A minibinder along the strand edges of a putative bacterial acetyltransferase

The surface that the binder covers on this putative acetyltransferase consists mainly of short strands and the loops between them, near the start of the chain, with a small helical patch further along. The binder is a 92-residue miniprotein. All structures and changes in binding described here come from calculation, not experiment.

Target sequence: MVCKEGEIRIGDYSNIGTDCALLSETKIEIGRYVFLAGRCYLVAGGNHGFKDRETPIMFQPSLSKGGITVEEDVWLGASVTVLDGVVLGKGTVVGAASLVNRPIPPYSIAYGVPARRVQER

Starting binder sequence: MSKEKEKKFKKIVKNSKGEDVEVDVTAKLKEIEDGMIIKFKFIRKDKGESGSLSITISKKASGNVNLIRPVGDDVQITQNLQVVLPLFKKSQ

Structure prediction before any mutation:
């Protein structure tokens, strides 16, 4: 998906912890009852190409991977990074300092760099 | 009267070469039944490139958030937004 307008939505009863940053070139959707602990970074953008060795990477175009969706009742521990294209399924808990680069199924407990589901909640 | 307010202001940001870039910002604020919509438009004065970012916030959400919008290849605009619990109503 290519979008010229960034969008962010934050639903009912969600709490965004201190020093969180949301970068959106397309969309970041945060559902209800979502808890982001401090220093989380959701980056829905900045996927620059890097194959052209004659152009600095920062000047190569970025492509969307569809944005980020954080479904209802998700808890991100402190300092979690979520990359473009990720859907965090309903009820998932992500351990602190994790890097989420792929969708996580509902009701997961996930952590690591990169984060992987380690058990069901 | 109208539920929509508009503010215009300027920011100075650094590009990737460390040079100052002036950015015109228009923020349109609109109350809705269950929250607020804020639409930002950012226009770079040096190249005329623009980008927009809208944020819809429930009146029941809370926190403090840094919004980041890249505009062009070499500038990112950061806008801090204090997201607070619904206040006293009056009826919101």
């Amino acid at each position: 998906m290519v979008c010229k307008e960034g969008e962010i939505r934050i639903g009912d009863y969600s709490n965004i912890g201190t020093d969180c940053a949301l970068l959106s070139e397309t969309k970041i959707e945060i559902g209800r009852y979502v808890f982001l602990a401090g220093r989380c970074y959701l980056v829905a953008g900045g996927n620059h190409g890097f194959k052209d060795r004659e152009t600095p990477i920062m000047f190569q175009p970025s492509l969307s991977k569809g944005g980020i969706t954080v479904e209802e009742d998700v808890w991100l521990g402190a300092s979690v990074t979520v990359l473009d294209g990720v859907v965090l399924g309903k009820g998932t808990v992500v351990g602190a300092a994790s890097l989420v680069n792929r969708p996580i199924p509902p009701y997961s407990i996930a952590y690591g760099v990169p984060a992987r589901r380690v058990q069901e909640r | 009267m109208s539920k929509e307010k508009e503010k215009k202001f300027k920011k100075i940001v650094k590009n990737s070469k460390g040079e100052d870039v002036e950015v015109d910002v228009t923020a349109k604020l609109k109350e809705i039944e269950d929250g607020m919509i804020i639409k930002f438009k950012f226009i770079r004065k040096d190249k005329g490139e623009s980008g927009s970012l809208s944020i819809t916030i429930s009146k029941k959400a809370s926190g403090n958030v840094n919004l980041i919008r890249p505009v062009g290849d070499d500038v990112q605009i950061t806008q801090n937004l204090q997201v607070v619990l619904p206040l006293f109503k009056k009826s919101q």

In the starting model, binder residues 52 to 58 form a strand that pairs through backbone hydrogen bonds with target G6, I8 and I10. The following binder loop tracks target D12 to I16, and the next strand pairs with target C20, L22 and S24. Binder S16 and D73 rest against the target's helical M58 and F59, respectively. Each variant is compared with the parent sequence, meaning the best design up to that point.

With the substitution D73E, computed binding goes down sharply. The aspartate lies in a binder loop against target F59, whereas the glutamate variant cannot be placed with confidence. The charge is unchanged, so the extra methylene may be hard to accommodate, but no reliable contacts are available to test that idea.

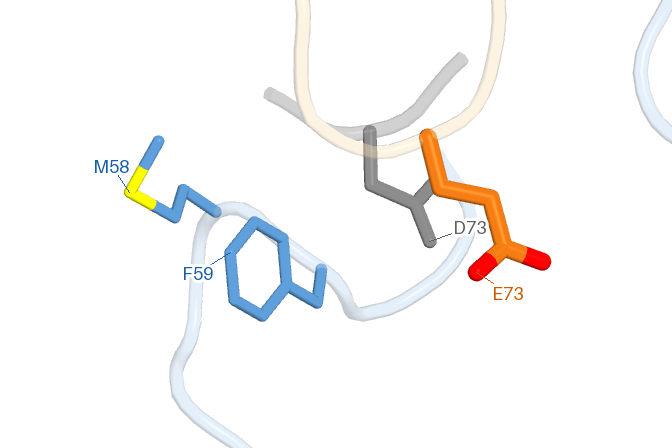
D73E near target M58 and F59, with the old side chain in gray, the new one in orange and target residues in blue. Dashes in these pictures mark polar contacts in a single prediction; a bond that most other predictions lack is treated as absent in the text.

The I68A variant is predicted to bind more weakly. Alanine keeps this strand position's backbone hydrogen bonds to target L22 and S24 and still touches L23, while binder L53 loses contact with target E7. A methyl group buries less of a leucine than isoleucine can, which probably accounts for the loss.

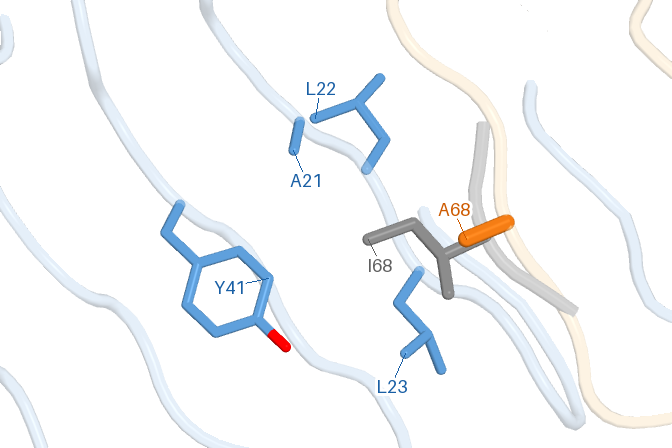
I68A beside target A21, L22, L23 and Y41.

K60R raises computed binding. The loop lysine already lies against target D12 and Y13 and hydrogen-bonds to Y13. Arginine preserves these interactions and adds a salt bridge and a backbone hydrogen bond to D12, while binder S58 shifts its hydrogen bond from D12 to the backbone of target I10. The broad guanidinium group seems better suited to engaging this carboxylate. K60R enters the parent sequence.

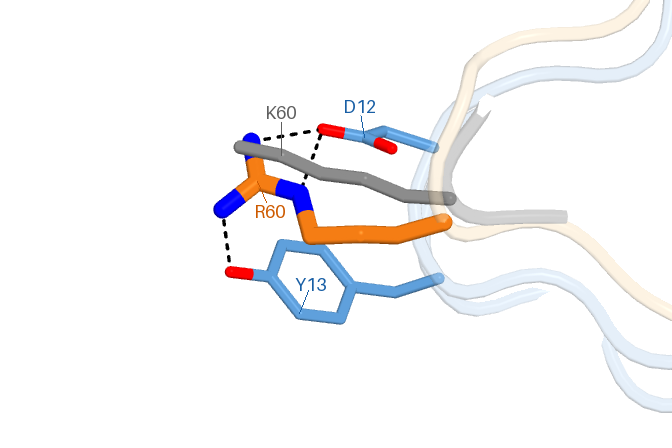
K60R with target D12 and Y13.

Made together, I55V and P70K give a variant predicted to bind more tightly. Valine retains isoleucine's contact with target I8. At binder position 70, proline's contacts with target L23 and E25 give way to a hydrogen bond from lysine to target H48. That bond is a plausible source of the gain, but the effects of the two substitutions cannot be separated. Both are carried forward.

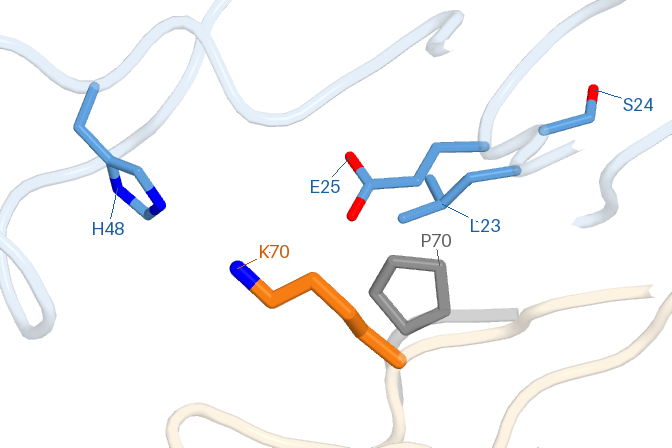
P70K among target L23, S24, E25 and H48.

V75A leaves computed binding about where it was. Neither side chain at this strand position makes lasting contact with the target. Elsewhere, binder S54 gains contact with target E5, binder S58 bonds to the backbone of target D12, and binder D73 leaves target F59, with no net benefit. The parent sequence keeps valine.

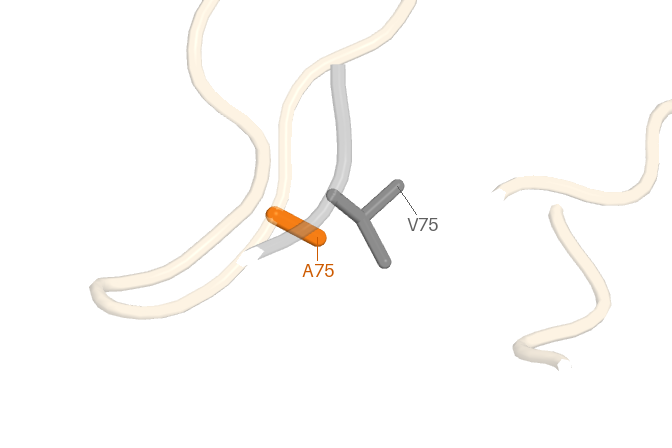
V75A, with no target residue close enough to be drawn.

Combining E49F with R69T also makes little difference to predicted binding. In place of a glutamate that only grazes target M1, phenylalanine settles against target V2, while threonine gives up the arginine's hydrogen bond to the backbone of target K4. Contacts also rearrange around target I10 and D12. A gain may offset a loss, or both substitutions may matter little. Neither is retained.

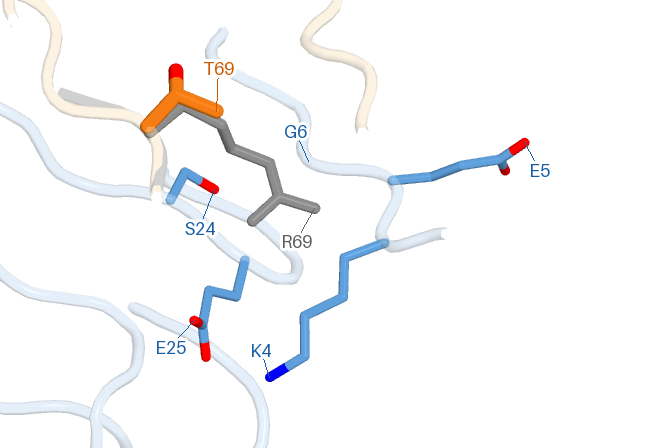
R69T near target K4, E5, G6, S24 and E25.

The S58N variant is predicted to bind much more weakly. Asparagine keeps the main-chain pairing with target I10 and the contacts with G11 and D12, but lacks serine's additional hydrogen bond to the I10 backbone. Binder I68 also loses a contact with target A21. These small differences do not by themselves explain so large a fall.

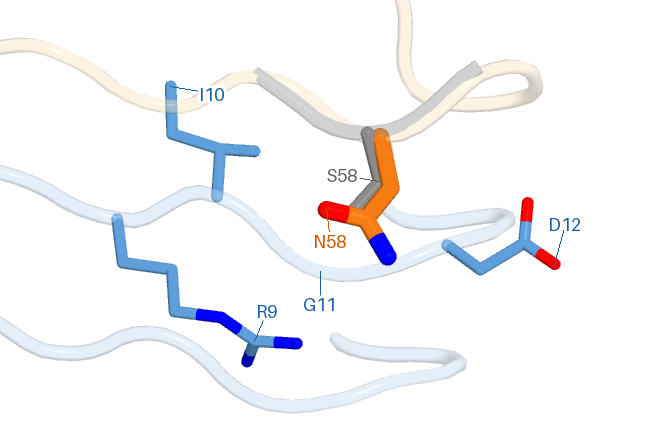
S58N beside target R9, I10, G11 and D12.

Computed binding goes down with E49I. The glutamate's glancing approach to target M1 disappears, isoleucine finds no stable partner, and binder I68 again parts from target A21. A hydrophobic group with nothing to bury against offers little, although the cause of the decline is unclear.

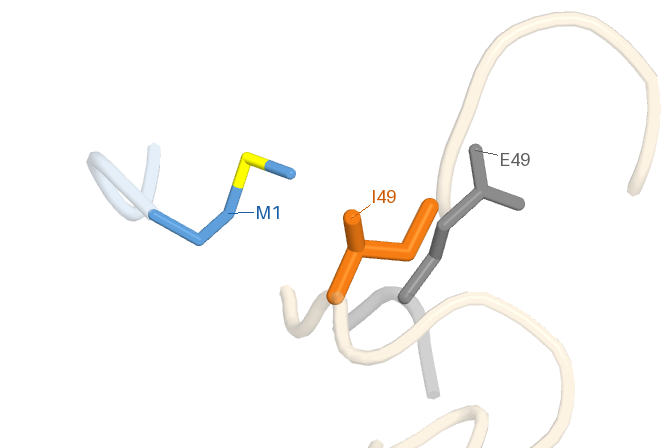
E49I near target M1.

For S62H, predicted binding is essentially unchanged. Like serine, histidine pairs through its backbone with target S14 and I16 and hydrogen-bonds to N15. This loop position evidently has room for a larger polar group, but the ring adds no new interaction, and serine stays.

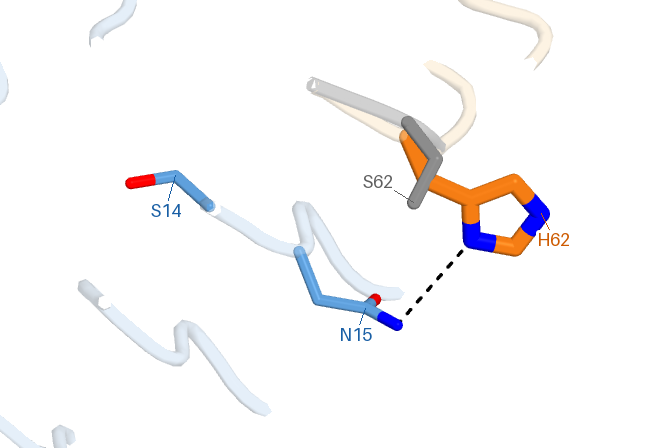
S62H with target S14 and N15.

K70L lowers computed binding. Leucine cannot form the lysine's hydrogen bond to target H48 and lies against target E25 instead. Binder R69 gains contact with target K4, but binder I68 and D73 lose their contacts with target A21 and F59. A long, positively charged donor appears to suit the neighborhood of a histidine and a glutamate better than a hydrocarbon does.

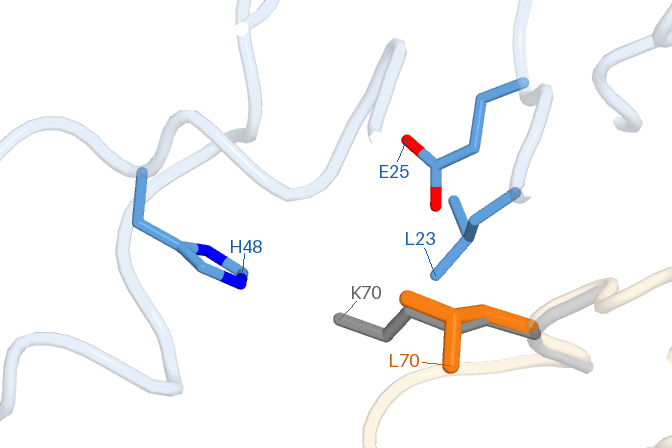
K70L among target L23, E25 and H48.

The S62Q variant is predicted to bind about as well as the parent sequence and is not adopted. Glutamine touches target N15 without hydrogen-bonding to it, and the backbone bonds to target S14 and I16 persist. Together with the histidine result, this suggests that the main chain does most of the work here.

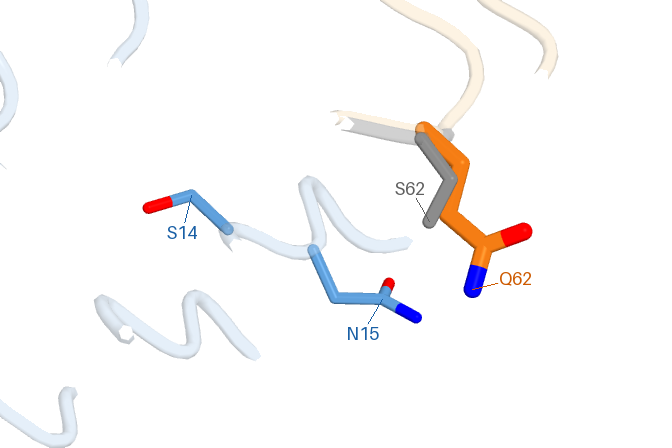
S62Q with target S14 and N15.

With S58I, computed binding holds roughly steady. Isoleucine loses serine's extra hydrogen bond but spreads across target R9 to D12, and binder K59, A61 and V65 gain contacts. Against this, binder R60 and N64 lose their backbone pairing with target Y13 and I16. The changes may cancel, and serine remains. Since isoleucine is tolerated, bulk alone is unlikely to explain the asparagine result.

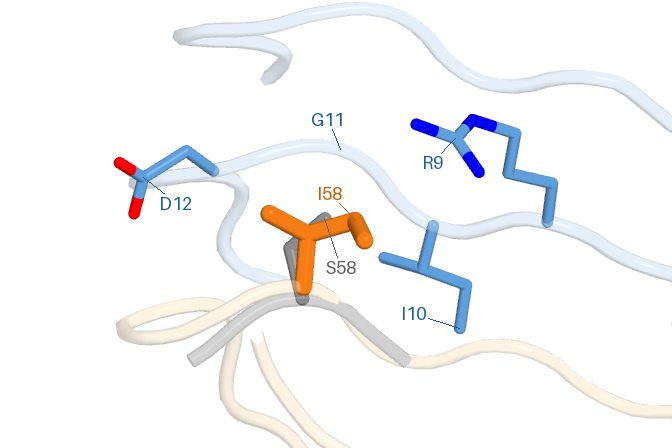
S58I beside target R9, I10, G11 and D12.

A61S brings a large drop in computed binding. The loop alanine lightly brushes the target from I10 to S14. Serine forms a hydrogen bond to the backbone of target G11, while neighboring binder R60 loses its main-chain pairing with target Y13. The hydroxyl may pull the loop out of position, though S58I loses the same pairing without penalty, so this is at most a partial explanation.

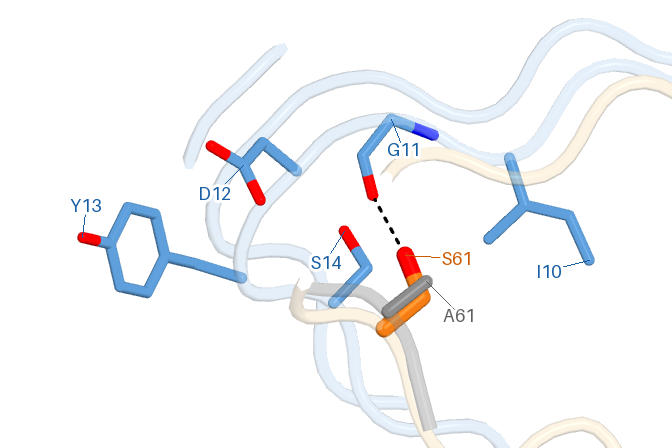
A61S against target I10, G11, D12, Y13 and S14.

The G51A variant is predicted to bind more tightly. Glycine at this strand position skims target C3 and K4, and alanine skims only K4. No contact is gained, so the benefit may come from restricting a flexible backbone next to the paired segment. The contact between binder I68 and target A21 disappears here too, making it a poor explanation for earlier declines. G51A joins the parent sequence.

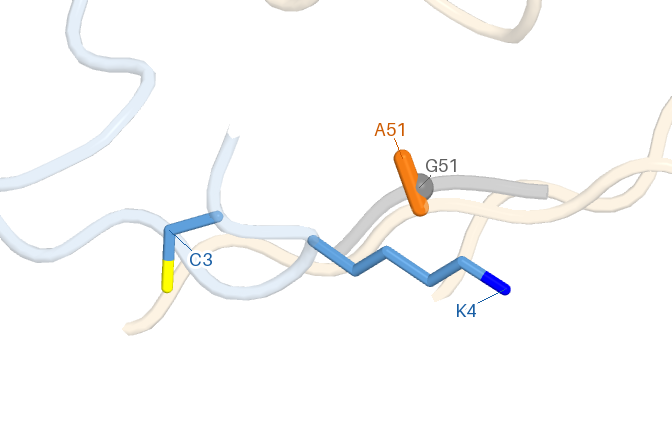
G51A near target C3 and K4.

Computed binding falls with A61Y. Tyrosine makes fuller contact than alanine with target I10 and S14 and reaches I16. However, binder R60 loses its backbone hydrogen bond to target D12, binder S62 loses its pairing with target S14, and binder S58 switches its hydrogen bond from target I10 to D12. Both replacements for A61 thus disturb adjacent backbone bonds, suggesting that a small nonpolar residue seats this loop best.

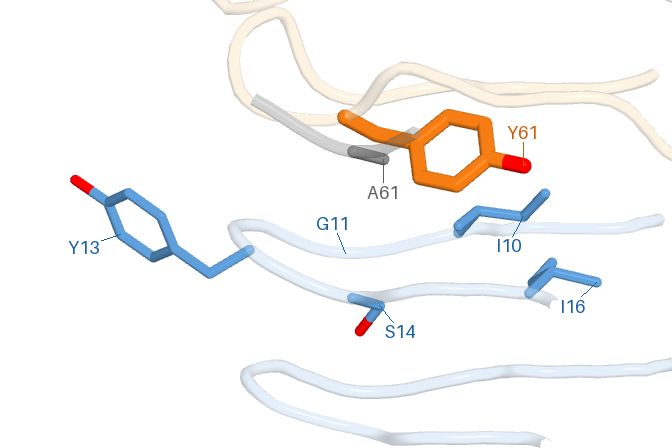
A61Y against target I10, G11, Y13, S14 and I16.

S58A has no appreciable effect on predicted binding and is not carried forward. Alanine keeps the main-chain pairing with target I10 and the contacts with G11 and D12, losing only the hydroxyl's hydrogen bond. That bond therefore appears dispensable. The asparagine penalty more likely reflects the amide itself, perhaps the cost of enclosing it without a partner.

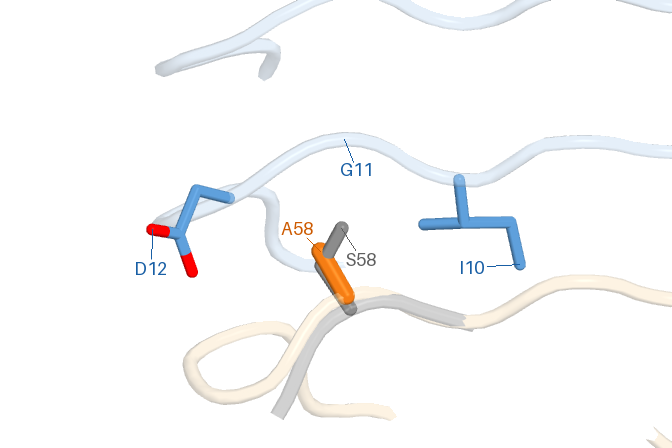
S58A beside target I10, G11 and D12.

With L53R, the binder is predicted to bind far more weakly. Leucine covers target G6, E7 and I8 from the paired strand. Arginine retains only the I8 contact and forms no salt bridge with E7, and a new contact between binder L67 and target L22 does not compensate. The site appears to need nonpolar cover despite the nearby acid.

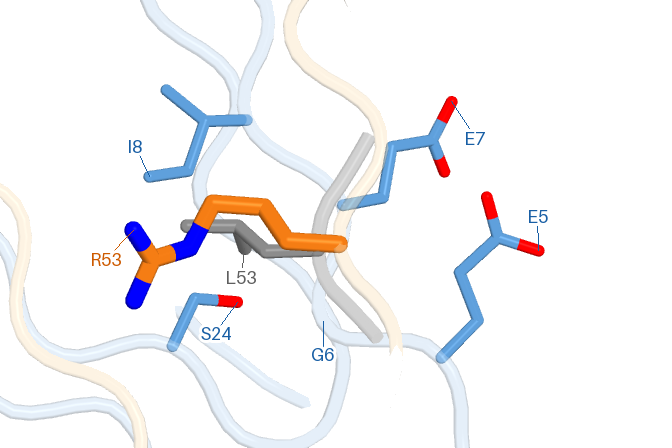
L53R near target E5, G6, E7, I8 and S24.

Computed binding goes up with V83S. This position lies in a binder helix, and neither valine nor serine makes persistent contact with the target. The contacts do not explain the gain, which may arise indirectly through the binder's own conformation. The substitution is kept.

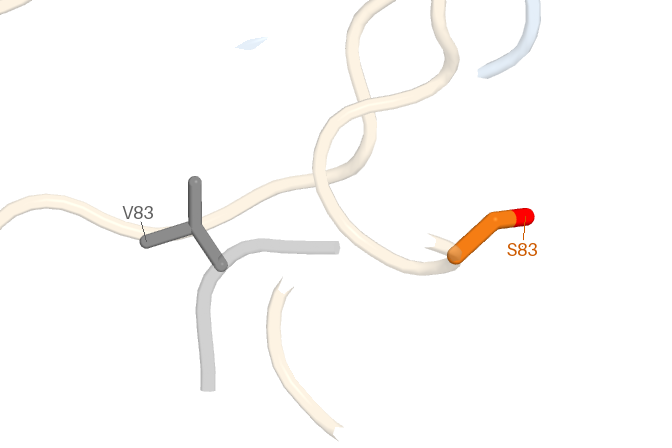
V83S, with the old binder laid onto the new pose and no target residue close enough to be drawn.

The best design overall carries G51A, I55V, K60R, P70K and V83S. It is predicted to bind much more tightly than the starting design, and its interface is modelled with confidence.

Final binder sequence: MSKEKEKKFKKIVKNSKGEDVEVDVTAKLKEIEDGMIIKFKFIRKDKGESASLSVTISKRASGNVNLIRKVGDDVQITQNLQSVLPLFKKSQ

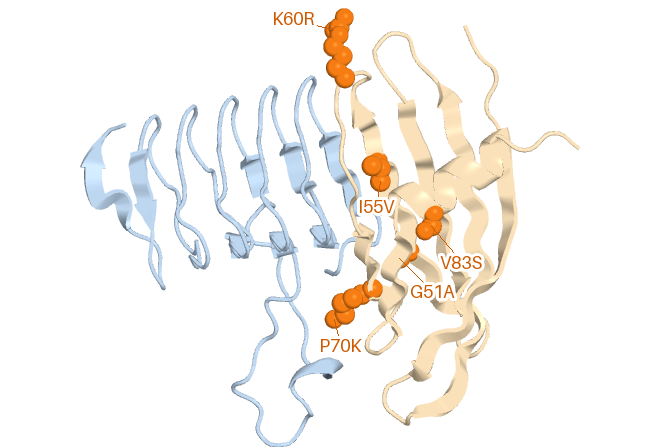
The final complex, with the target in pale blue, the binder in pale orange and side chains that differ from the start as orange spheres.

For this target, the predictions favor a binder built on backbone pairing, with S52, S54, T56 and S58 along target K4 to I10, R60, S62 and N64 along target Y13 to I16, and N66 and I68 along target C20 to L22. They favor hydrophobic side chains at binder positions 53 and 68, leucine over target G6 to I8 and isoleucine against target L23. The preferred polar partners are arginine at 60 for target D12 and lysine at 70 for target H48, the latter adopted together with valine at 55. Alanine suits positions 51 and 61, aspartate suits 73 beside target F59, and serine is preferred at 83 for reasons that remain unclear.

Binder position 62 accepts serine, histidine or glutamine, and position 58 accepts serine, alanine or isoleucine. The predictions argue most strongly against arginine at 53, asparagine at 58, serine at 61 and glutamate at 73, and also against isoleucine at 49, tyrosine at 61, alanine at 68 and leucine at 70.